The surface that this binder covered was built mostly from helices, together with a stretch of loop and a few side chains from the strands, and it was rich in aromatic residues. It belonged to our target, a bacterial NIPSNAP domain-containing protein.

The target had this sequence: MGKLMSGPIVEIRDYTIEAEWLEAYRQWAEEIAAPWLKANLDVIDFWMDCGIDADVGGSAPNVSPNGQPNVCWIIRWASKEDRDKGFAAFGSSPEWQAIWAQHPNANAYLHMNARFMEAVG

The starting design, a minibinder of 64 residues, had this one: MSVFEQLYEDAKADGFSDAFLEAIAANIYKLETTDDEAEKKKYTNLLQSMQVFAENFKRGEIYV

Modelled complex:
Amino acid sequence: MGKLMSGPIVEIRDYTIEAEWLEAYRQWAEEIAAPWLKANLDVIDFWMDCGIDADVGGSAPNVSPNGQPNVCWIIRWASKEDRDKGFAAFGSSPEWQAIWAQHPNANAYLHMNARFMEAVG
Amino acid sequence: MSVFEQLYEDAKADGFSDAFLEAIAANIYKLETTDDEAEKKKYTNLLQSMQVFAENFKRGEIYV
């Protein structure tokens, strides 16, 4: 049985970083992590909460006691297979490992979510 | 052996970079030699972050 091959996708990664650690995370992301990711992966962009309240609605809204995500970054991949290879490769990179060694607090991720989506049209 | 010394040995066996291993060793040294409670918390947090990364990497997951 062959593996199903996907076409082009984006990976949307949302995080909720604990409030006490959010500014330390911002400094790490702005100074080293996001620039490296943008140079080494096909990143659309890397965003953080700007103090504007989220609009949450719908007939059955998904509301978390931890709030809404305050970090988001999006990567383009040619396929899910390429994503899995690319993600493993950057994690094995000595450069990324050195960047992570400066991470302020990995226990501050209250929630992490990755969605895989294709373009409409 | 402490949990952080085990982190060092596990990361070495798993082929993590020299820079990562050196950072673990340096943070362990600072944690063991400081009498300052704020520094103890700082170096504990750094070591725990490295521990999370190494454990997630074994599961094929990477926090960013």
């Amino acid at each position: 049985m062959g593996k199903l091959m996907s076409g082009p996708i984006v990976e949307i990664r949302d995080y909720t970083i604990e409030a006490e650690w959010l500014e330390a995370y911002r400094q790490w992301a702005e100074e080293i992590a996001a620039p490296w990711l943008k140079a080494n992966l096909d990143v659309i962009d890397f965003w953080m909460d700007c103090g504007i309240d989220a609009d949450v609605g719908g007939s059955a809204p998904n509301v978390s006691p931890n709030g809404q995500p305050n970090v988001c970054w999006i990567i383009r991949w040619a396929s899910k297979e390429d994503r899995d290879k690319g993600f493993a490769a950057f994690g094995s990179s000595p450069e990324w490992q050195a960047i992570w060694a400066q991470h302020p607090n990995a226990n501050a991720y209250l929630h992490m979510n990755a969605r895989f989506m294709e373009a409409v049209g | 052996m402490s949990v952080f010394e085990q982190l060092y040995e596990d990361a070495k066996a798993d082929g993590f970079s020299d820079a990562f291993l050196e950072a673990i060793a340096a943070n362990i040294y600072k944690l063991e030699t400081t009498d300052d409670e704020a520094e103890k918390k700082k170096y504990t947090n750094l070591l725990q972050s490295m521990q999370v990364f190494a454990e997630n990497f074994k599961r094929g997951e990477i926090y960013v």

Every structure and every shift in binding came from computation, not from measurement. Each trial mutated the best binder so far, which I'll call the parent, and was compared with it.

The first trial, V52I+F57L, came out about level in the prediction. Both positions lay in the binder's third helix. Isoleucine kept valine's contact with target A106 and reached N107, but leucine only grazed target G91 and S92, where phenylalanine had packed. Binder K41 also gained a salt bridge to target E20. Gains and losses may have cancelled, and the starting design remained the parent.

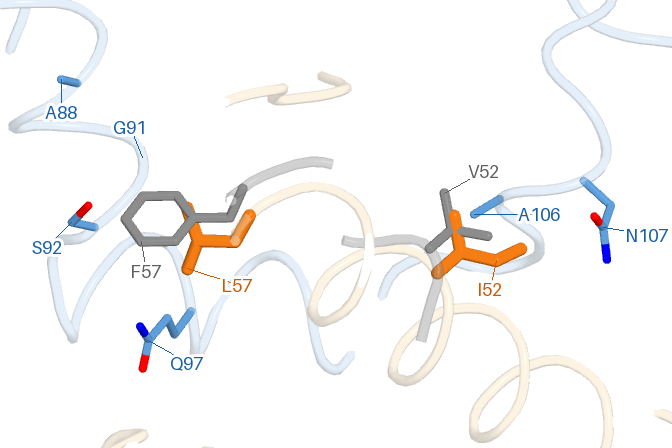
V52I+F57L is shown near target G91, S92, A106 and N107, with old side chains in gray, new ones in orange and target residues in blue. The close-ups each come from a single predicted structure, whose polar contacts are dashed; only those that persist from model to model count as bonds in the text.

F20S+I62P was disfavored by the calculation. F20, in the binder's second helix, had rested against target Q97. I62, in its tail, had packed against target F87, F90 and G91 and made a backbone hydrogen bond to R13. The variant could not be placed reliably. Serine's small size or proline's constrained backbone could have been responsible.

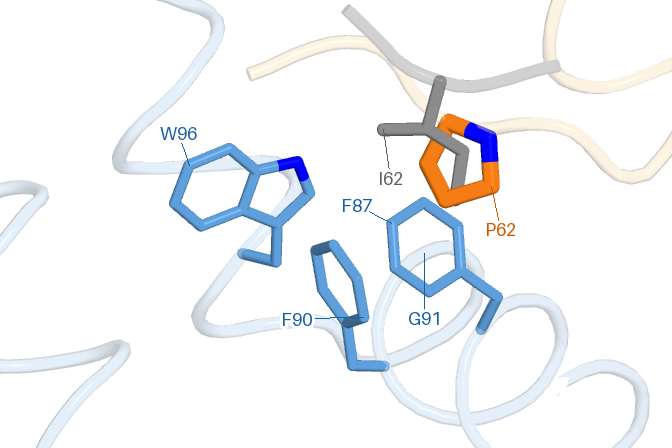
Here is I62P beside target F87, F90, G91 and W96.

F16Y came out ahead in the prediction and became the parent. In this binder loop, phenylalanine had only brushed target Q97, whereas tyrosine packed against it. The added hydroxyl perhaps suited the ring to a polar neighbor. Elsewhere, binder F53 gained target G91 and binder V64 gained target F46, while binder M50 lost target A101.

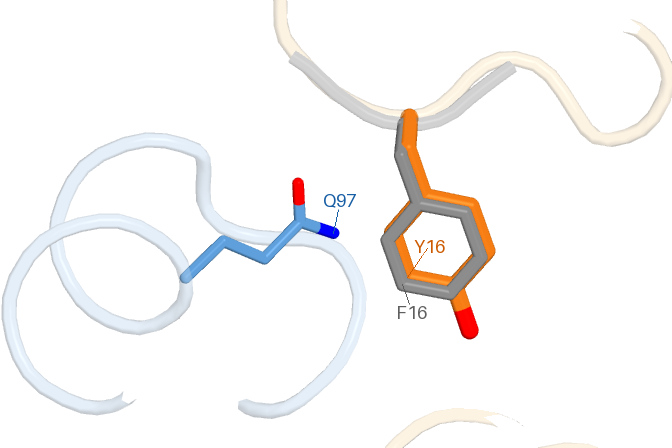
F16Y appears next to target Q97.

K41N+F53H was a far poorer predicted binder. In the third helix, K41 had held no steady contact, but F53 had sat among target G91, W96, Q97 and W100. No dependable pose emerged. I suspect the smaller, more polar histidine was a poor partner for those tryptophans, although it was not tested alone.

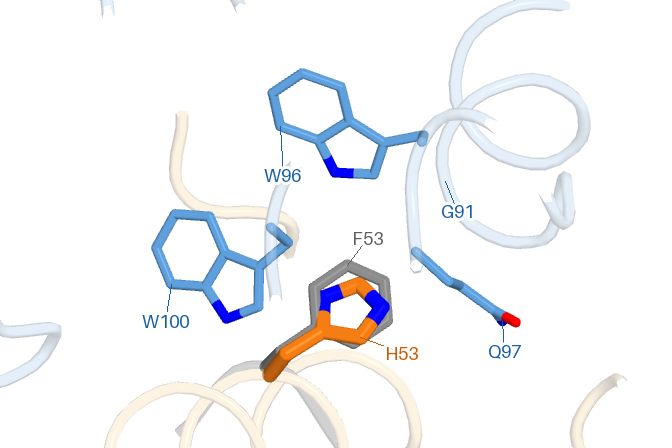
F53H is drawn among target G91, W96, Q97 and W100.

S17A+V52I was favored by the calculation, and both mutations were carried forward. In the loop, alanine gave up serine's side-chain hydrogen bond to target Q97 but kept the backbone bond and the packing on target P94. Isoleucine again extended from target A106 to N107, and binder M50 recovered target A101. The serine hydroxyl was apparently dispensable, though the credit belonged to the pair.

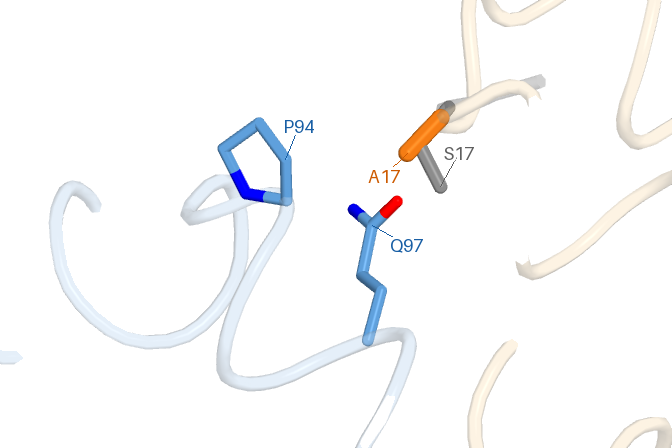
This view shows S17A with target P94 and Q97.

F53W fell far behind in the prediction. Phenylalanine had fitted against target G91, W96, Q97 and W100, and with tryptophan the binder had no convincing placement. The larger ring probably did not fit, suggesting that aromatic character alone was not enough here.

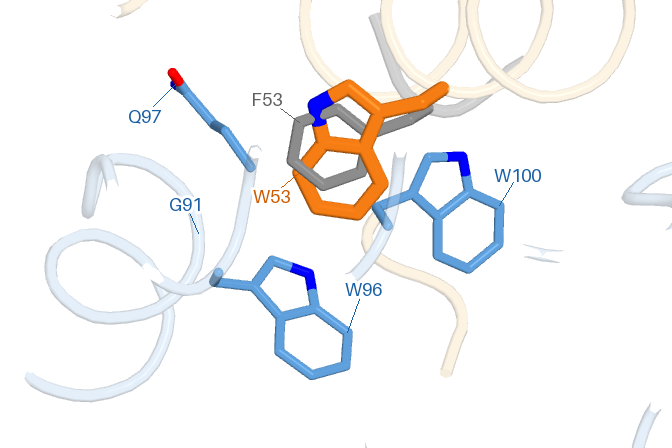
F53W is shown with target G91, W96, Q97 and W100.

Q48L was strongly disfavored by the calculation. From the third helix, glutamine had hydrogen bonded to target N107, which leucine hardly reached. Binder L46 gained target Q102, and binder V64 lost target F46. The likeliest cost was replacing an amide partner for that asparagine with a side chain unable to hydrogen bond.

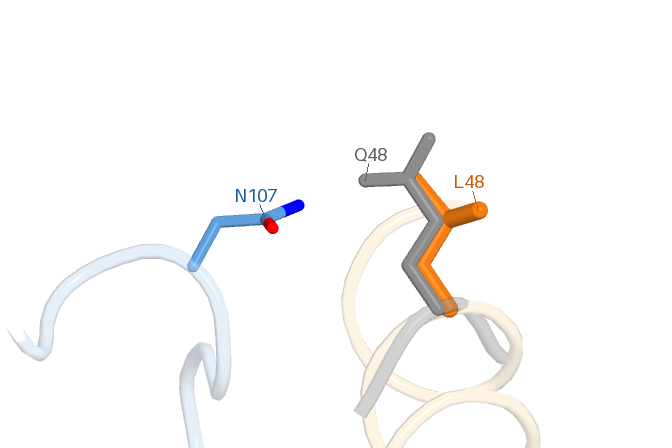
Here is Q48L next to target N107.

V64M was far inferior by the score. The binder's terminal valine had nestled among target Y15, F46, W73, F90 and W96, with its backbone hydrogen bonded to Y15, Y25 and Y109. Methionine left the pose uncertain. A longer side chain may have overfilled this aromatic pocket and displaced the backbone from its partners.

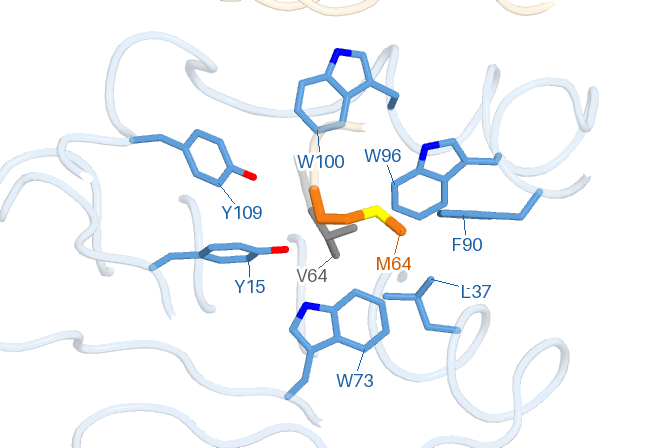
V64M appears among target Y15, W73, F90, W96 and Y109.

Y16N+Q48V came out far behind in the prediction. The mutations removed both the loop ring that had lain against target Q97 and the helix amide that had bonded to target N107. With no trustworthy pose to inspect, either loss remained a plausible cause.

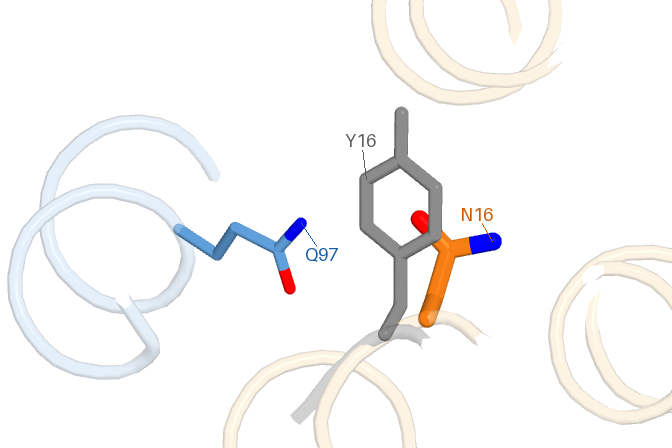
Y16N is drawn beside target Q97.

Y16K+F20N was a much poorer predicted binder. Both binder rings had packed against target Q97, and the variant found no reliable arrangement. Lysine and asparagine presumably could not replace the broad, flat surfaces that had covered that glutamine.

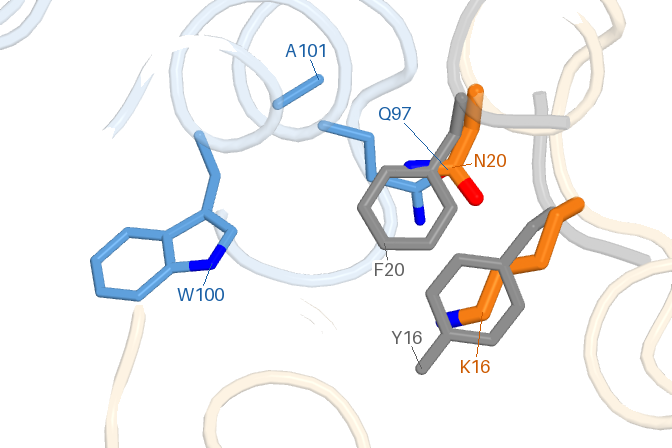
Y16K+F20N is laid onto the parent's pose, near target Q97, W100 and A101.

E61D+Y63F was heavily disfavored by the calculation. In the tail, E61 had formed a salt bridge with target R13 and touched M112, and the shorter aspartate held neither. Phenylalanine kept tyrosine's packing against target W100, Y109 and M112. The third helix gained contacts with target W21, Q102 and H103 but lost A88. The broken salt bridge may have mattered, but so may the missing hydroxyl.

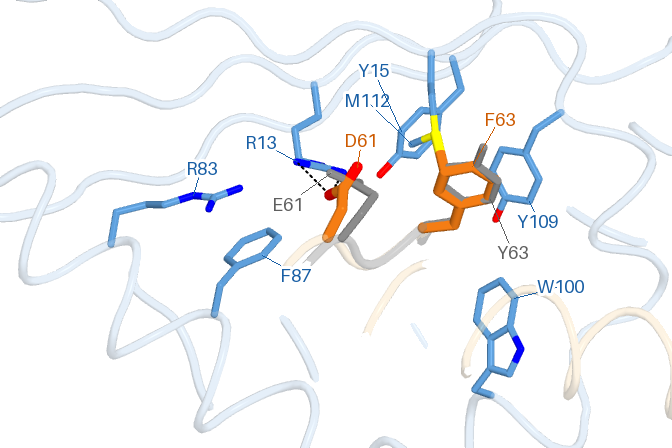
This view shows E61D+Y63F with target R13, W100, Y109 and M112.

A17S+F57L was far inferior by the score. Serine restored its hydrogen bond to target Q97. Leucine kept target G91 but lost A88 and S92, and binder F53 slipped off target G91. A flat ring may have covered these small residues better than leucine could. Still, F57L had been part of a neutral pair earlier, so I can't blame it alone.

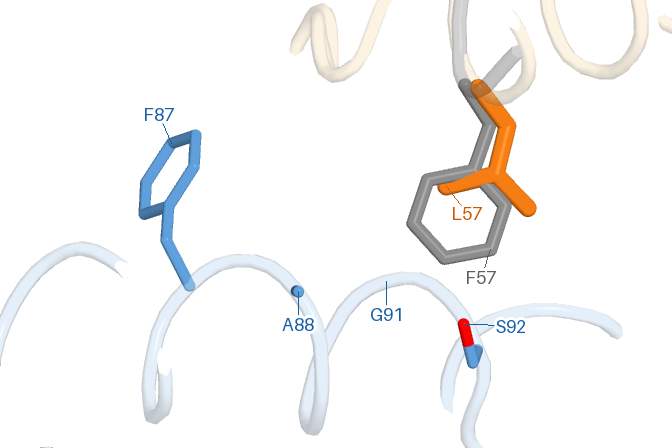
F57L is shown against target F87, A88, G91 and S92.

N45Y+Y63W was strongly favored by the calculation, and both mutations entered the parent. Tyrosine in the third helix kept asparagine's partners, target W21 and N105, while tryptophan in the tail kept target W100, Y109 and M112. Binder L46 gained target Q102, and binder F57 lost target A88. Larger rings plausibly buried more of the same, largely aromatic surfaces, although their contributions were not separated.

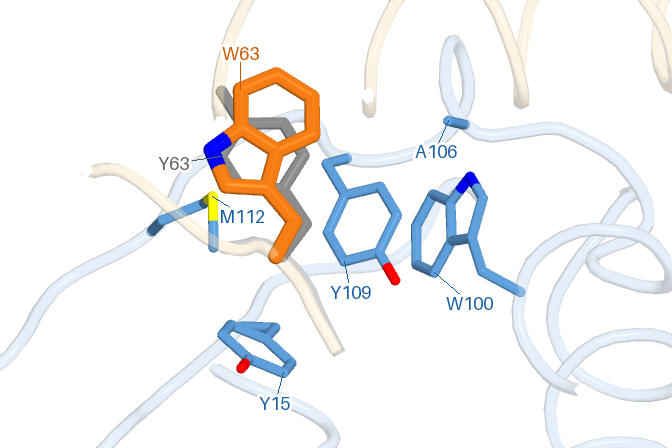
Here is Y63W among target Y15, W100, Y109 and M112.

I52N came out far behind in the prediction. Asparagine still touched target A106 but lost isoleucine's packing on N107. This site seemed to reward a well-shaped nonpolar side chain, even beside a polar target residue.

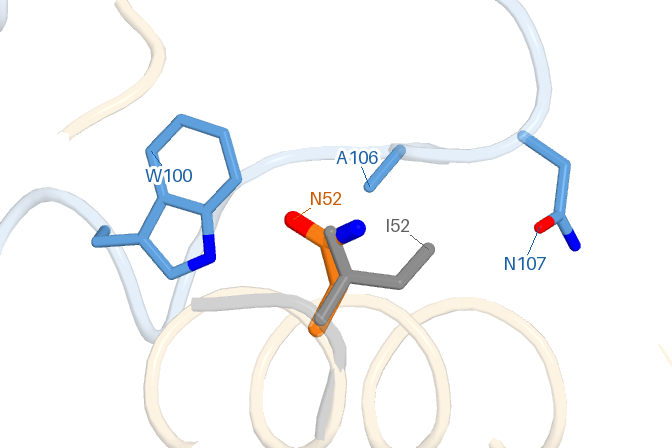
I52N appears with target W100, A106 and N107.

S49N+F53S was a far poorer predicted binder. In the third helix, S49 had tucked against target A106, hydrogen bonding to that residue's backbone and, through its own backbone, to target W100. F53 had lain against target W96 and W100. The variant could not be positioned with confidence. Asparagine may have crowded a tight spot, while serine probably left a hollow where the ring had been.

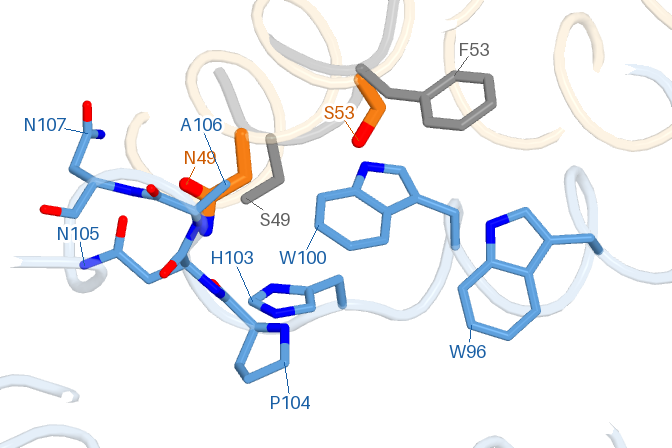
S49N+F53S is overlaid on the parent's pose, with target W96, W100, H103, N105 and A106.

I52L was strongly disfavored by the calculation. Like asparagine, leucine kept target A106 and lost N107. Since leucine matched isoleucine in size and was also nonpolar, shape was the likely difference. Of the residues tried here, including the original valine, only isoleucine packed against both partners.

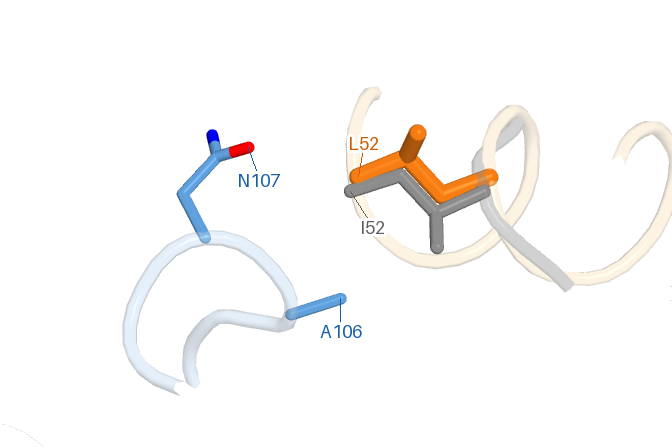
I52L is drawn next to target A106 and N107.

F20L+L46F was much inferior by the score. Leucine kept target Q97 and added A101, while the new phenylalanine in the third helix traded target Q102 for A101. Binder Y16, M50 and F53 lost target Q97, A101 and W96, respectively. The tail gained a salt bridge to target R13 and a contact with target L37. Crowding around A101 may have unsettled the neighboring packing.

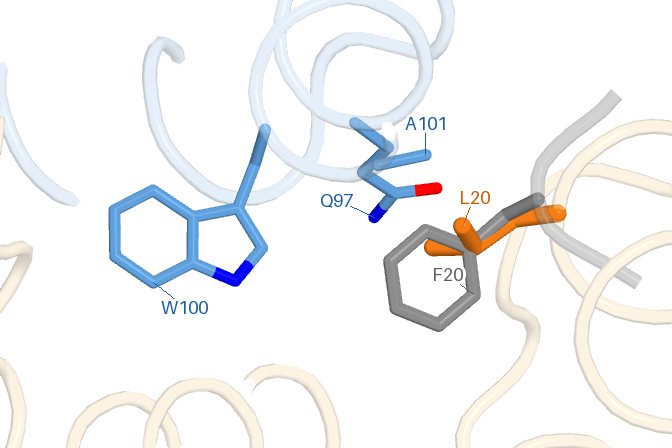
This view shows F20L with target Q97, W100 and A101.

E39L was a better predicted binder and was kept. Neither glutamate nor leucine at this third-helix position made steady contact with the target, although binder A19 newly packed against target A98. The contacts offered no direct explanation.

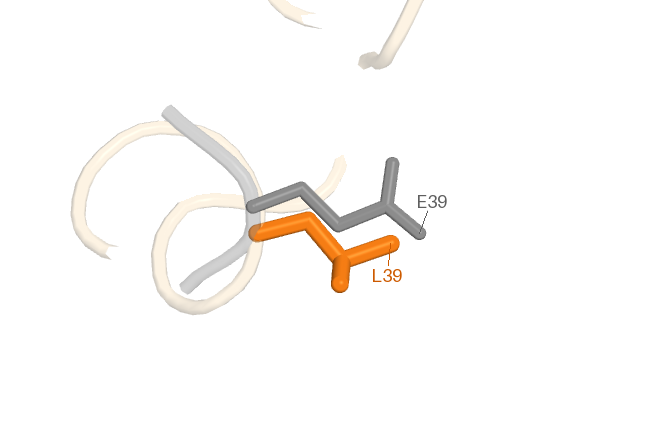
E39L is shown with no target residue close enough to be drawn.

That made F16Y+S17A+E39L+N45Y+V52I+Y63W the best design overall. It came out far ahead of the start in the prediction, with a confidently modelled interface.

Its sequence was: MSVFEQLYEDAKADGYADAFLEAIAANIYKLETTDDEALKKKYTYLLQSMQIFAENFKRGEIWV

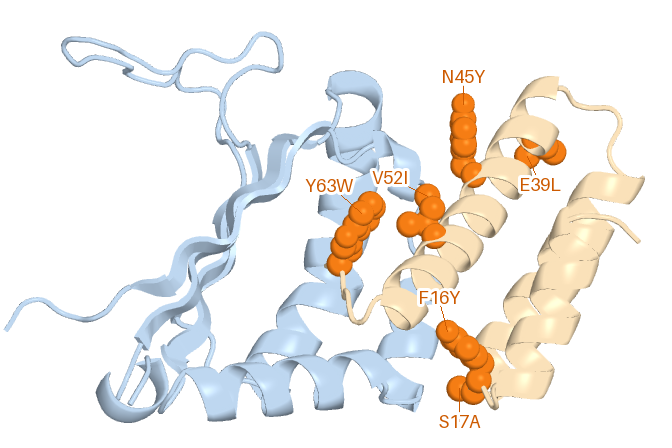
The whole final complex is shown with the target in pale blue, the binder in pale orange and the side chains that differ from the start as orange spheres.

So what did this target want from a binder? Around target P94 and Q97, the predictions favored tyrosine at binder position 16, alanine at 17 and phenylalanine at 20. Along the third helix, they favored tyrosine at 45 against target W21, a hydrogen-bonding glutamine at 48 for target N107, a small serine at 49, and isoleucine at 52 across target A106 and N107. Phenylalanine stayed at 53, against target W96 and W100, and at 57, over target S92. In the tail, they favored glutamate at 61, nonpolar isoleucine at 62, tryptophan at 63 and a compact valine at 64 in the aromatic pocket. Several of those preferences rested only on paired mutations.

The clearest things to avoid, by the same predictions, were a larger ring at 53, a longer side chain at 64, the loss of the amide at 48, and leucine or asparagine at 52. Variants that traded interface rings for polar, nonaromatic side chains also fared poorly. Larger aromatic residues were favored at 45 and 63 together, but across this surface the calculation seemed to reward the fit of each side chain more than bulk or hydrophobicity alone.